Designing a minibinder against the nucleoid-associated protein GWN91_02670

The starting design was an 87-residue, four-helix minibinder aimed at the bacterial nucleoid-associated protein GWN91_02670. All structures and binding effects here were computed, and none was tested experimentally.

Target sequence: MFEKLKFLKDLKSQAGQLKEILANEEVEGLAAMGKVKVLMDGNQKVLEVNIDPELVSQRESLQMALAEAFNDAVEKVHNLMAEKLKEYGVPGGMDLPGM

Starting binder: SEEEEVIEEVVEEFSDLEELRTALIILEYVAYKAGDDEFLEEVQEVLSIVRAAENGDASEEEKRRVFTEAKEKLKKLFRIALKLNSQ

Here is the predicted structure of the unmutated complex.
Amino acid sequence: MFEKLKFLKDLKSQAGQLKEILANEEVEGLAAMGKVKVLMDGNQKVLEVNIDPELVSQRESLQMALAEAFNDAVEKVHNLMAEKLKEYGVPGGMDLPGM
Amino acid sequence: SEEEEVIEEVVEEFSDLEELRTALIILEYVAYKAGDDEFLEEVQEVLSIVRAAENGDASEEEKRRVFTEAKEKLKKLFRIALKLNSQ
Repeated sequence: MFEKLKFLKDLKSQAGQLKEILANEEVEGLAAMGKVKVLMDGNQKVLEVNIDPELVSQRESLQMALAEAFNDAVEKVHNLMAEKLKEYGVPGGMDLPGM
Repeated sequence: SEEEEVIEEVVEEFSDLEELRTALIILEYVAYKAGDDEFLEEVQEVLSIVRAAENGDASEEEKRRVFTEAKEKLKKLFRIALKLNSQ
């Protein structure tokens, strides 16, 4: 019971602390040897997409590289979140795998 | 119940869409690490609603409506998260 109350209060506190921090943290998802780059902030807002002109005429390859770059960016946002929760505390002392 | 009273109290402490979005991002991470795909999808659905209001041409009235709706949905997400945390 006490642990459930702590979880919710910690989550609310951390939401207040992290809301500005996540907007100022950026990751870059990469694919096709860096020819496709997706810039994303900690809120998973896409800030920029960069595509090497070489790929523009290769629709299938570009589609695959974009998917890979977006997935890479999301994975990096998850790693960023893991780092921030380790720094600011996991809500309610929850056991998270790999932490 | 005591649990429901705390959920309602904490939900009412959220001040704006940005803070609510950040709480949903934390819950998304919790669901992701727990490997609970159903919970993850529920969190992502509410996140989609909040992000659409933040990034679209929504009026201030629409944003307030979305904020109220998202707070109600957050109560359910909190119940789910508490069950996962008790395992």

The binder's second helix lay across target A15, L18 and M81 and reached the tail around L96. Its first and fourth helices covered target L5, F7 and L8, while binder E3, E19 and D16 formed salt bridges with target K4, K12 and K19, respectively. This design was the first running best, and every substitution below was made in the binder.

1. V10→E, D16→E, Y29→L and Y32→R together caused a large predicted loss. No reliable pose emerged. V10 had rested on target L8 and K9, and Y29 on a hydrophobic patch including target M81 and L85, so adding charge at one and trimming the other may have contributed.

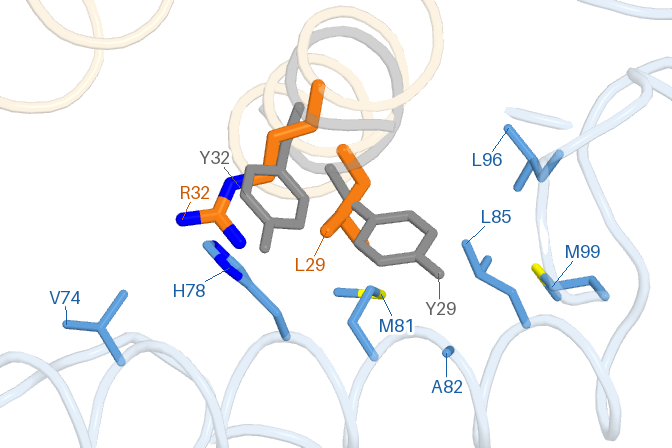
Y29→L and Y32→R, overlaid on the earlier pose near target H78, M81 and L85, with old side chains gray, new ones orange and target residues blue. Dashes in these pictures mark polar contacts in a single prediction; only those that persist from model to model count as bonds in the text.

2. The mutant with E13→Y, I26→W, F78→L and L82→Y also showed a large predicted loss. Its placement was uncertain. I26 had sat against target Q14, A15 and L18, where tryptophan may have been too bulky, though F78 and L82 had also covered target L8.

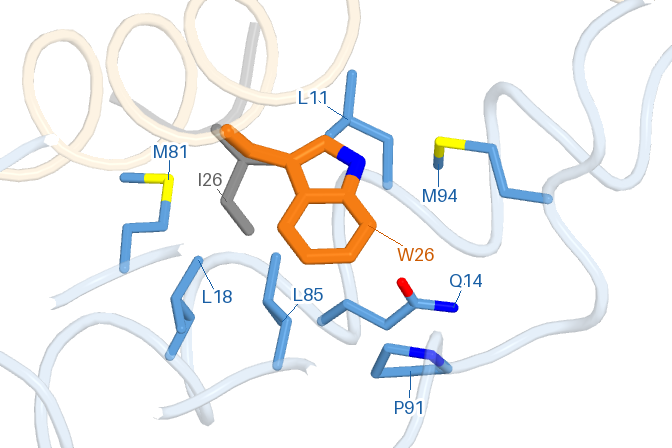
I26→W beside target L11, Q14 and L18.

3. R21→S, Y29→S, Y32→K and K33→R left predicted binding about unchanged, and the starting design stayed. Position 21 lost its hydrogen bond to target N43, position 32 left target H78, and S29 touched only target L85. New contacts from R33 to target V90 and M99 may have compensated.

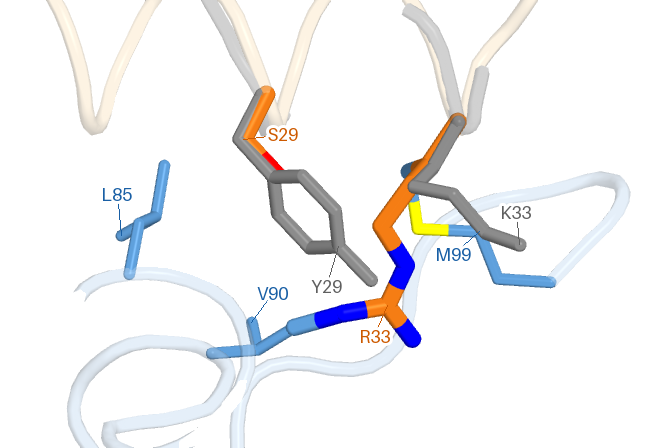
Y29→S and K33→R near target L85, V90 and M99, with the old binder overlaid on the new pose.

4. T22→S, I25→V, E54→M and N85→K produced a predicted gain and became the running best. The smaller S22 still met target A15 and L18, while position 25 moved from target L22 and N43 to M81. The backbone of M54 hydrogen-bonded to target Q44, and K85 stayed on target F7. Smaller side chains may have let the second helix settle differently, but no substitution was tested alone.

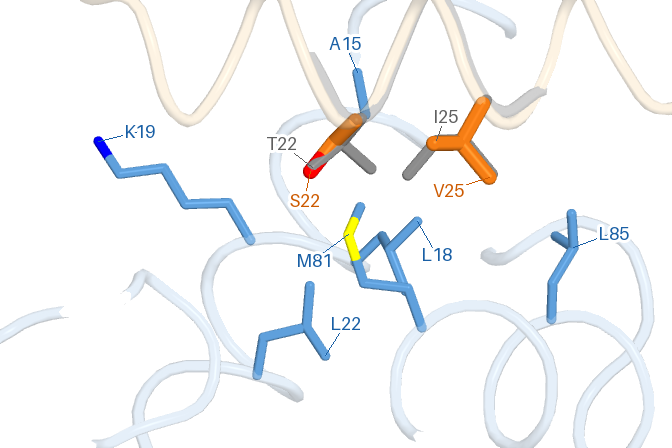
T22→S and I25→V near target A15, L18 and M81, with the old binder overlaid on the new pose.

5. Combining F14→P, R21→S, S22→A and N55→S led to a large predicted loss. A22 kept its neighbors, but P14 only grazed target K12, and binder E19 lost its salt bridge to that lysine. The serines gave up hydrogen bonds to target G42, N43 and Q44, so two regions were disturbed at once.

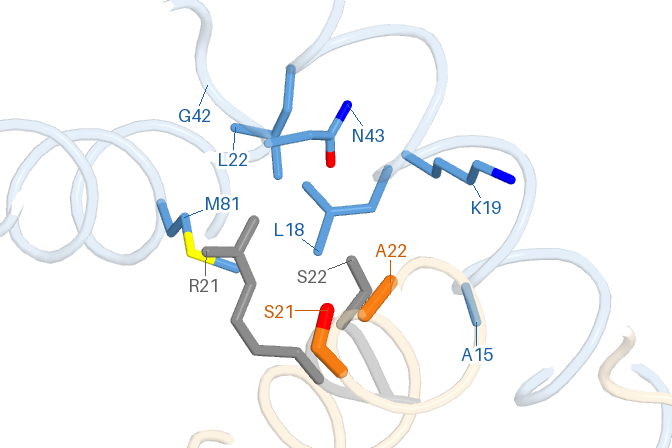
S22→A and R21→S near target A15, L18 and N43.

6. A predicted loss followed F14→P, S15→E, E18→P and R21→S. Position 14 again left target K12, and S21 lacked arginine's hydrogen bonds, while P18 stayed on target K19 and N43. Since R21→S had been tolerated in mutant 3, the shared F14→P was a plausible suspect: proline restricts the backbone and offers less surface than phenylalanine.

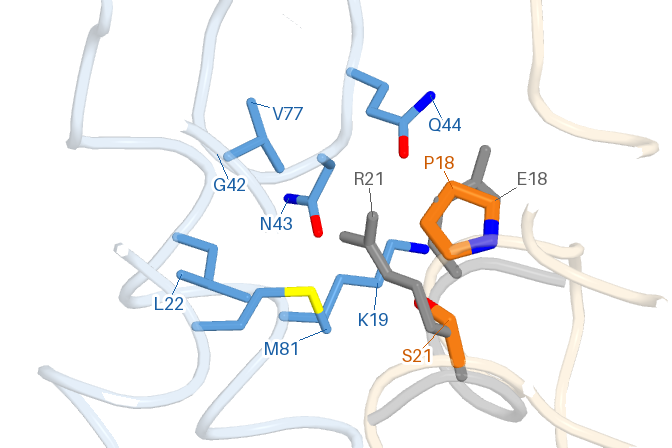
R21→S and E18→P near target K19, N43 and Q44.

7. V30→W with D57→G gave a predicted gain, and both were carried into the running best. Valine had touched only target M99, whereas the broad tryptophan ring met target F7, M94, L96 and P97, bridging the first helix and the tail. Position 57 had no lasting contact either way, which made W30 the likelier cause, though an effect of glycine on the loop remained possible.

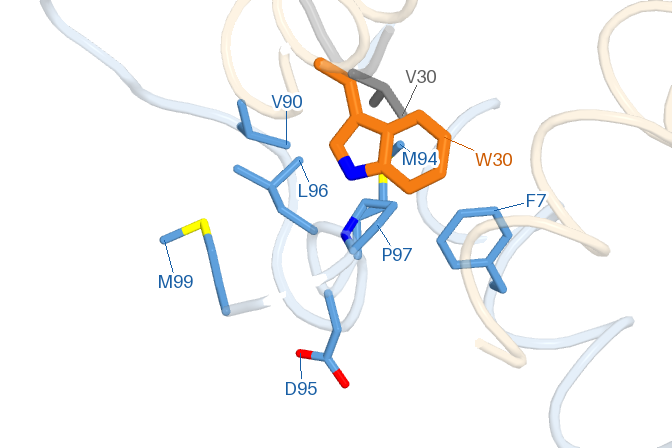
V30→W among target F7, M94, L96 and P97.

8. L27→K and K33→L brought a large predicted loss. The mutant could not be placed with confidence. L27 had lain against target L11, and K33 against target L96. Burying a charge beside L11 seemed the more probable problem, since desolvating lysine is costly.

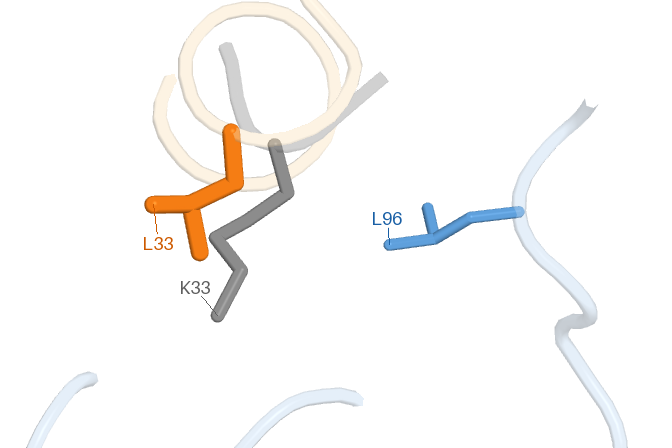
K33→L beside target L96, overlaid on the earlier pose.

9. With W30→I and A34→L, predicted binding held roughly level, and the running best stayed. I30 kept target M94 and L96 but lost F7 and P97. L34 added target L96 to alanine's contact with P97, perhaps replacing some of the lost hydrophobic surface.

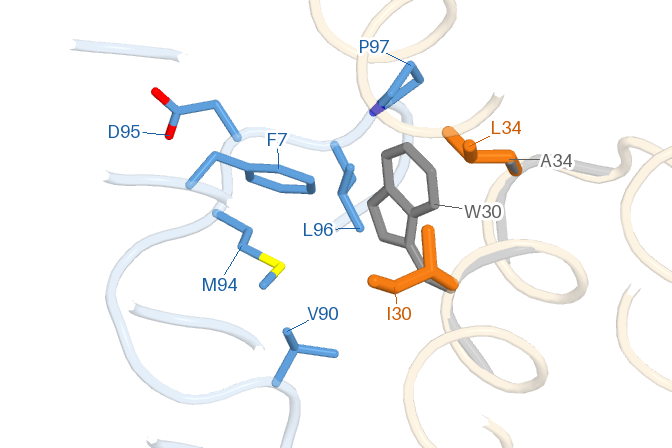
W30→I and A34→L near target F7, L96 and P97.

10. V6→T, E18→D, R51→K and K85→E resulted in a predicted loss. T6 kept target L5 but left M1, and K51 still touched target H78 without arginine's hydrogen bond. D18 and E85 kept their partners. The missing bond may have mattered, as lysine has less reach and fewer donors than arginine.

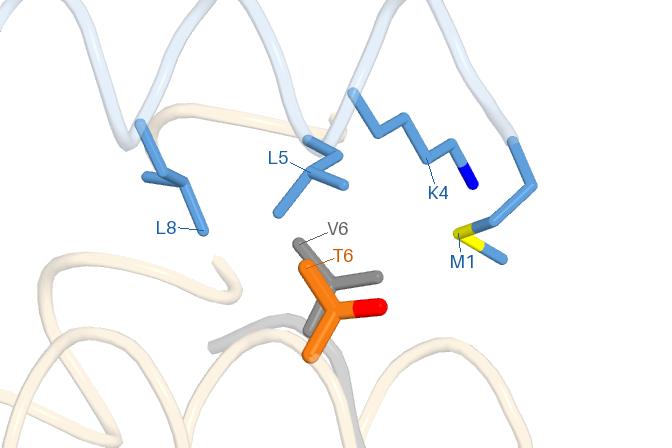
V6→T near target M1 and L5.

11. V6→A, R21→T, I26→M and A34→L yielded a predicted gain and formed the next running best. The flexible M26 reached target L18 and kept Q14 and A15, while leaving L11 and M94. A6 retained target L5, and L34 only brushed the tail. T21 stayed on target M81 without arginine's hydrogen bonds, showing that those were dispensable here. New contacts from binder I7 to target L8 and binder V25 to target L85 suggested a better overall fit.

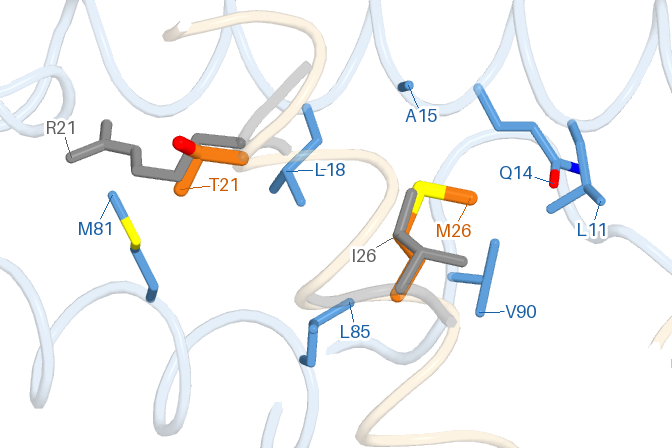
I26→M and R21→T near target A15, L18 and M81.

12. For E2→Q, Y29→A, R51→K and F78→I, the outcome was a predicted loss. Q2 left target M1, A29 kept target L85 but not K86 or M99, and K51 again lacked the bond to target H78. I78 added target L11. A small residue at 29 had been tolerated in mutant 3, so alanine could not simply be blamed.

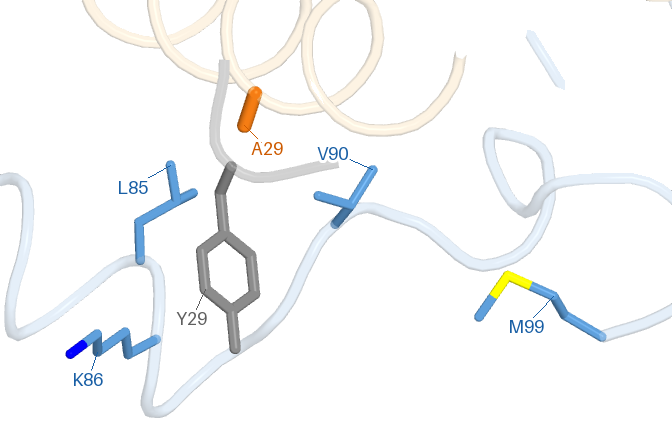
Y29→A near target L85, K86 and M99.

13. E19→F and M26→I made little predicted difference and were not kept. F19 traded a salt bridge with target K12 for packing along K12, A15, G16 and K19, while binder E13 picked up a bridge to K12. I26 added target L11. Both positions seemed to allow alternatives.

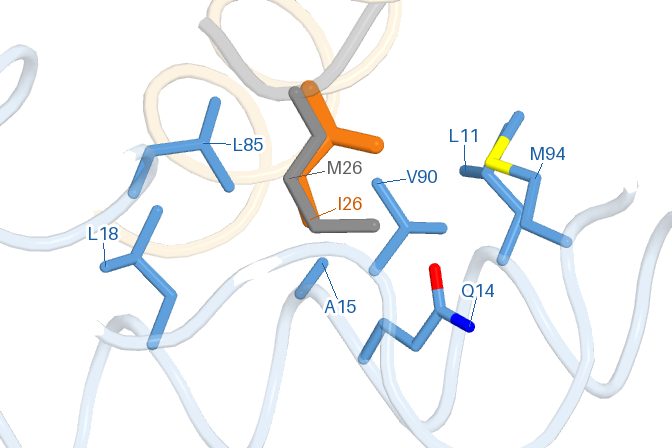
M26→I near target L11, Q14, A15 and L18.

14. Predicted binding was again similar after M26→I, W30→I, K33→R and N55→S, so the running best stood. I30 touched only target P97, and S55 lost the hydrogen bond to target Q44. Contacts from I26 to target L85 and from R33 to target L96 may have offset this.

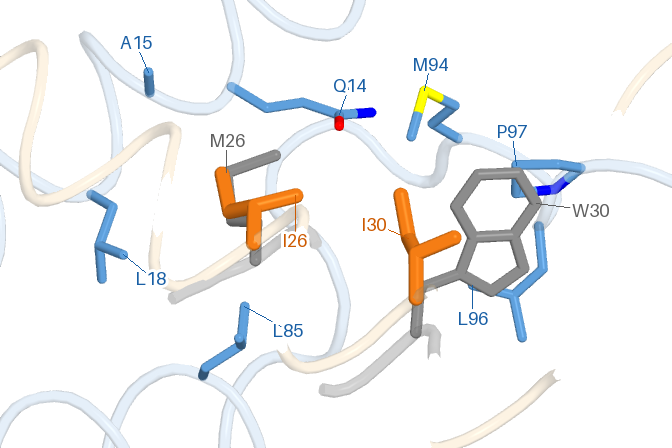
M26→I and W30→I near target L18, L85 and P97.

15. E3→Q, D16→Q, W30→F and R51→S incurred a large predicted loss. The glutamines turned salt bridges with target K4 and K19 into neutral hydrogen bonds, and S51 scarcely reached target H78. F30 kept only target M99, losing the other packing and a hydrogen bond to the P97 backbone. Because isoleucine had twice been tolerated at 30, the lost charges and arginine probably shared responsibility.

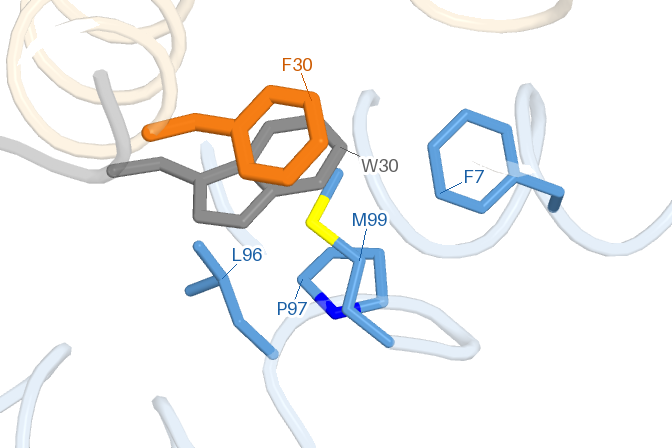
W30→F near target F7, L96, P97 and M99.

16. E2→G, V10→I, F14→V and L84→F showed a predicted loss. I10 kept valine's partners and position 84 had little contact to lose, but G2 left target M1 and V14 hardly touched target K12. Salt bridges from binder E9 and E13 to target K9 also vanished, suggesting a loosened first helix.

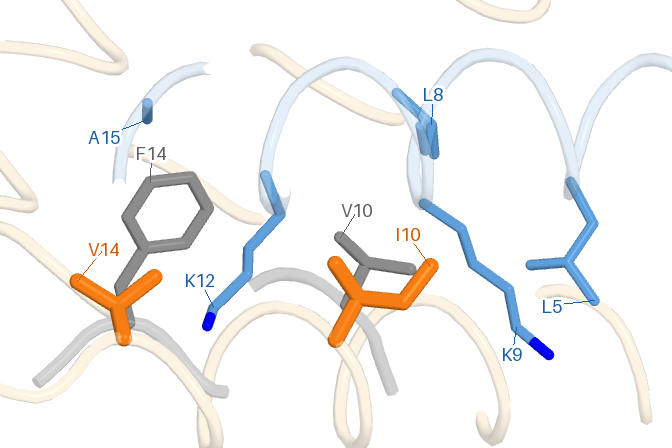
V10→I and F14→V near target L8, K9 and K12.

17. From E2→D, E13→I, S22→T and Y29→V came a predicted loss. D2 stayed on target M1, but I13 exchanged a salt bridge with target K9 for packing on K12. T22 hydrogen-bonded to target N43 instead of the K19 backbone, and V29 shifted from target L85, K86 and M99 to H78, M81 and A82. The second helix appeared to have moved, though the contacts singled out no cause.

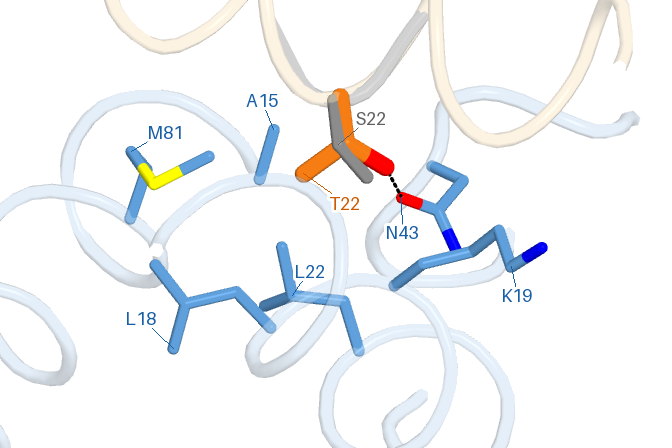
S22→T near target A15, L18, K19 and N43, with the old binder overlaid on the new pose.

Mutant 11 was the overall best, with a confidently modeled interface and a large predicted gain over the start. It carried V6→A, R21→T, T22→S, I25→V, I26→M, V30→W, A34→L, E54→M, D57→G and N85→K.

Final binder: SEEEEAIEEVVEEFSDLEELTSALVMLEYWAYKLGDDEFLEEVQEVLSIVRAAMNGGASEEEKRRVFTEAKEKLKKLFRIALKLKSQ

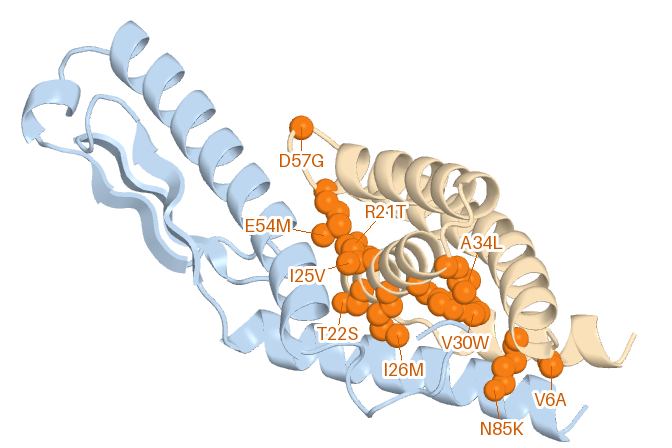
The final complex, with the target pale blue, the binder pale orange and side chains that differ from the start as orange spheres.

The predictions favored a hydrophobic center on the binder's second helix: compact S22 and V25 against target A15, L18 and M81, methionine or isoleucine at 26, Y29 over target L85, and W30 between target F7 and the tail, with isoleucine a tolerated alternative. Binder V10, F78 and L82 supplied nonpolar cover for target L8. Around this center, the favored designs kept acidic residues at 3, 9, 13 and 16 facing target lysines, F14 against target K12, and R51 bonded to target H78.

Mutants that put charge at binder positions 10 or 27, placed tryptophan at 26, or replaced E2, F14 or R51 all showed predicted losses. Those substitutions always came with others, so they were reasons for caution rather than isolated causes.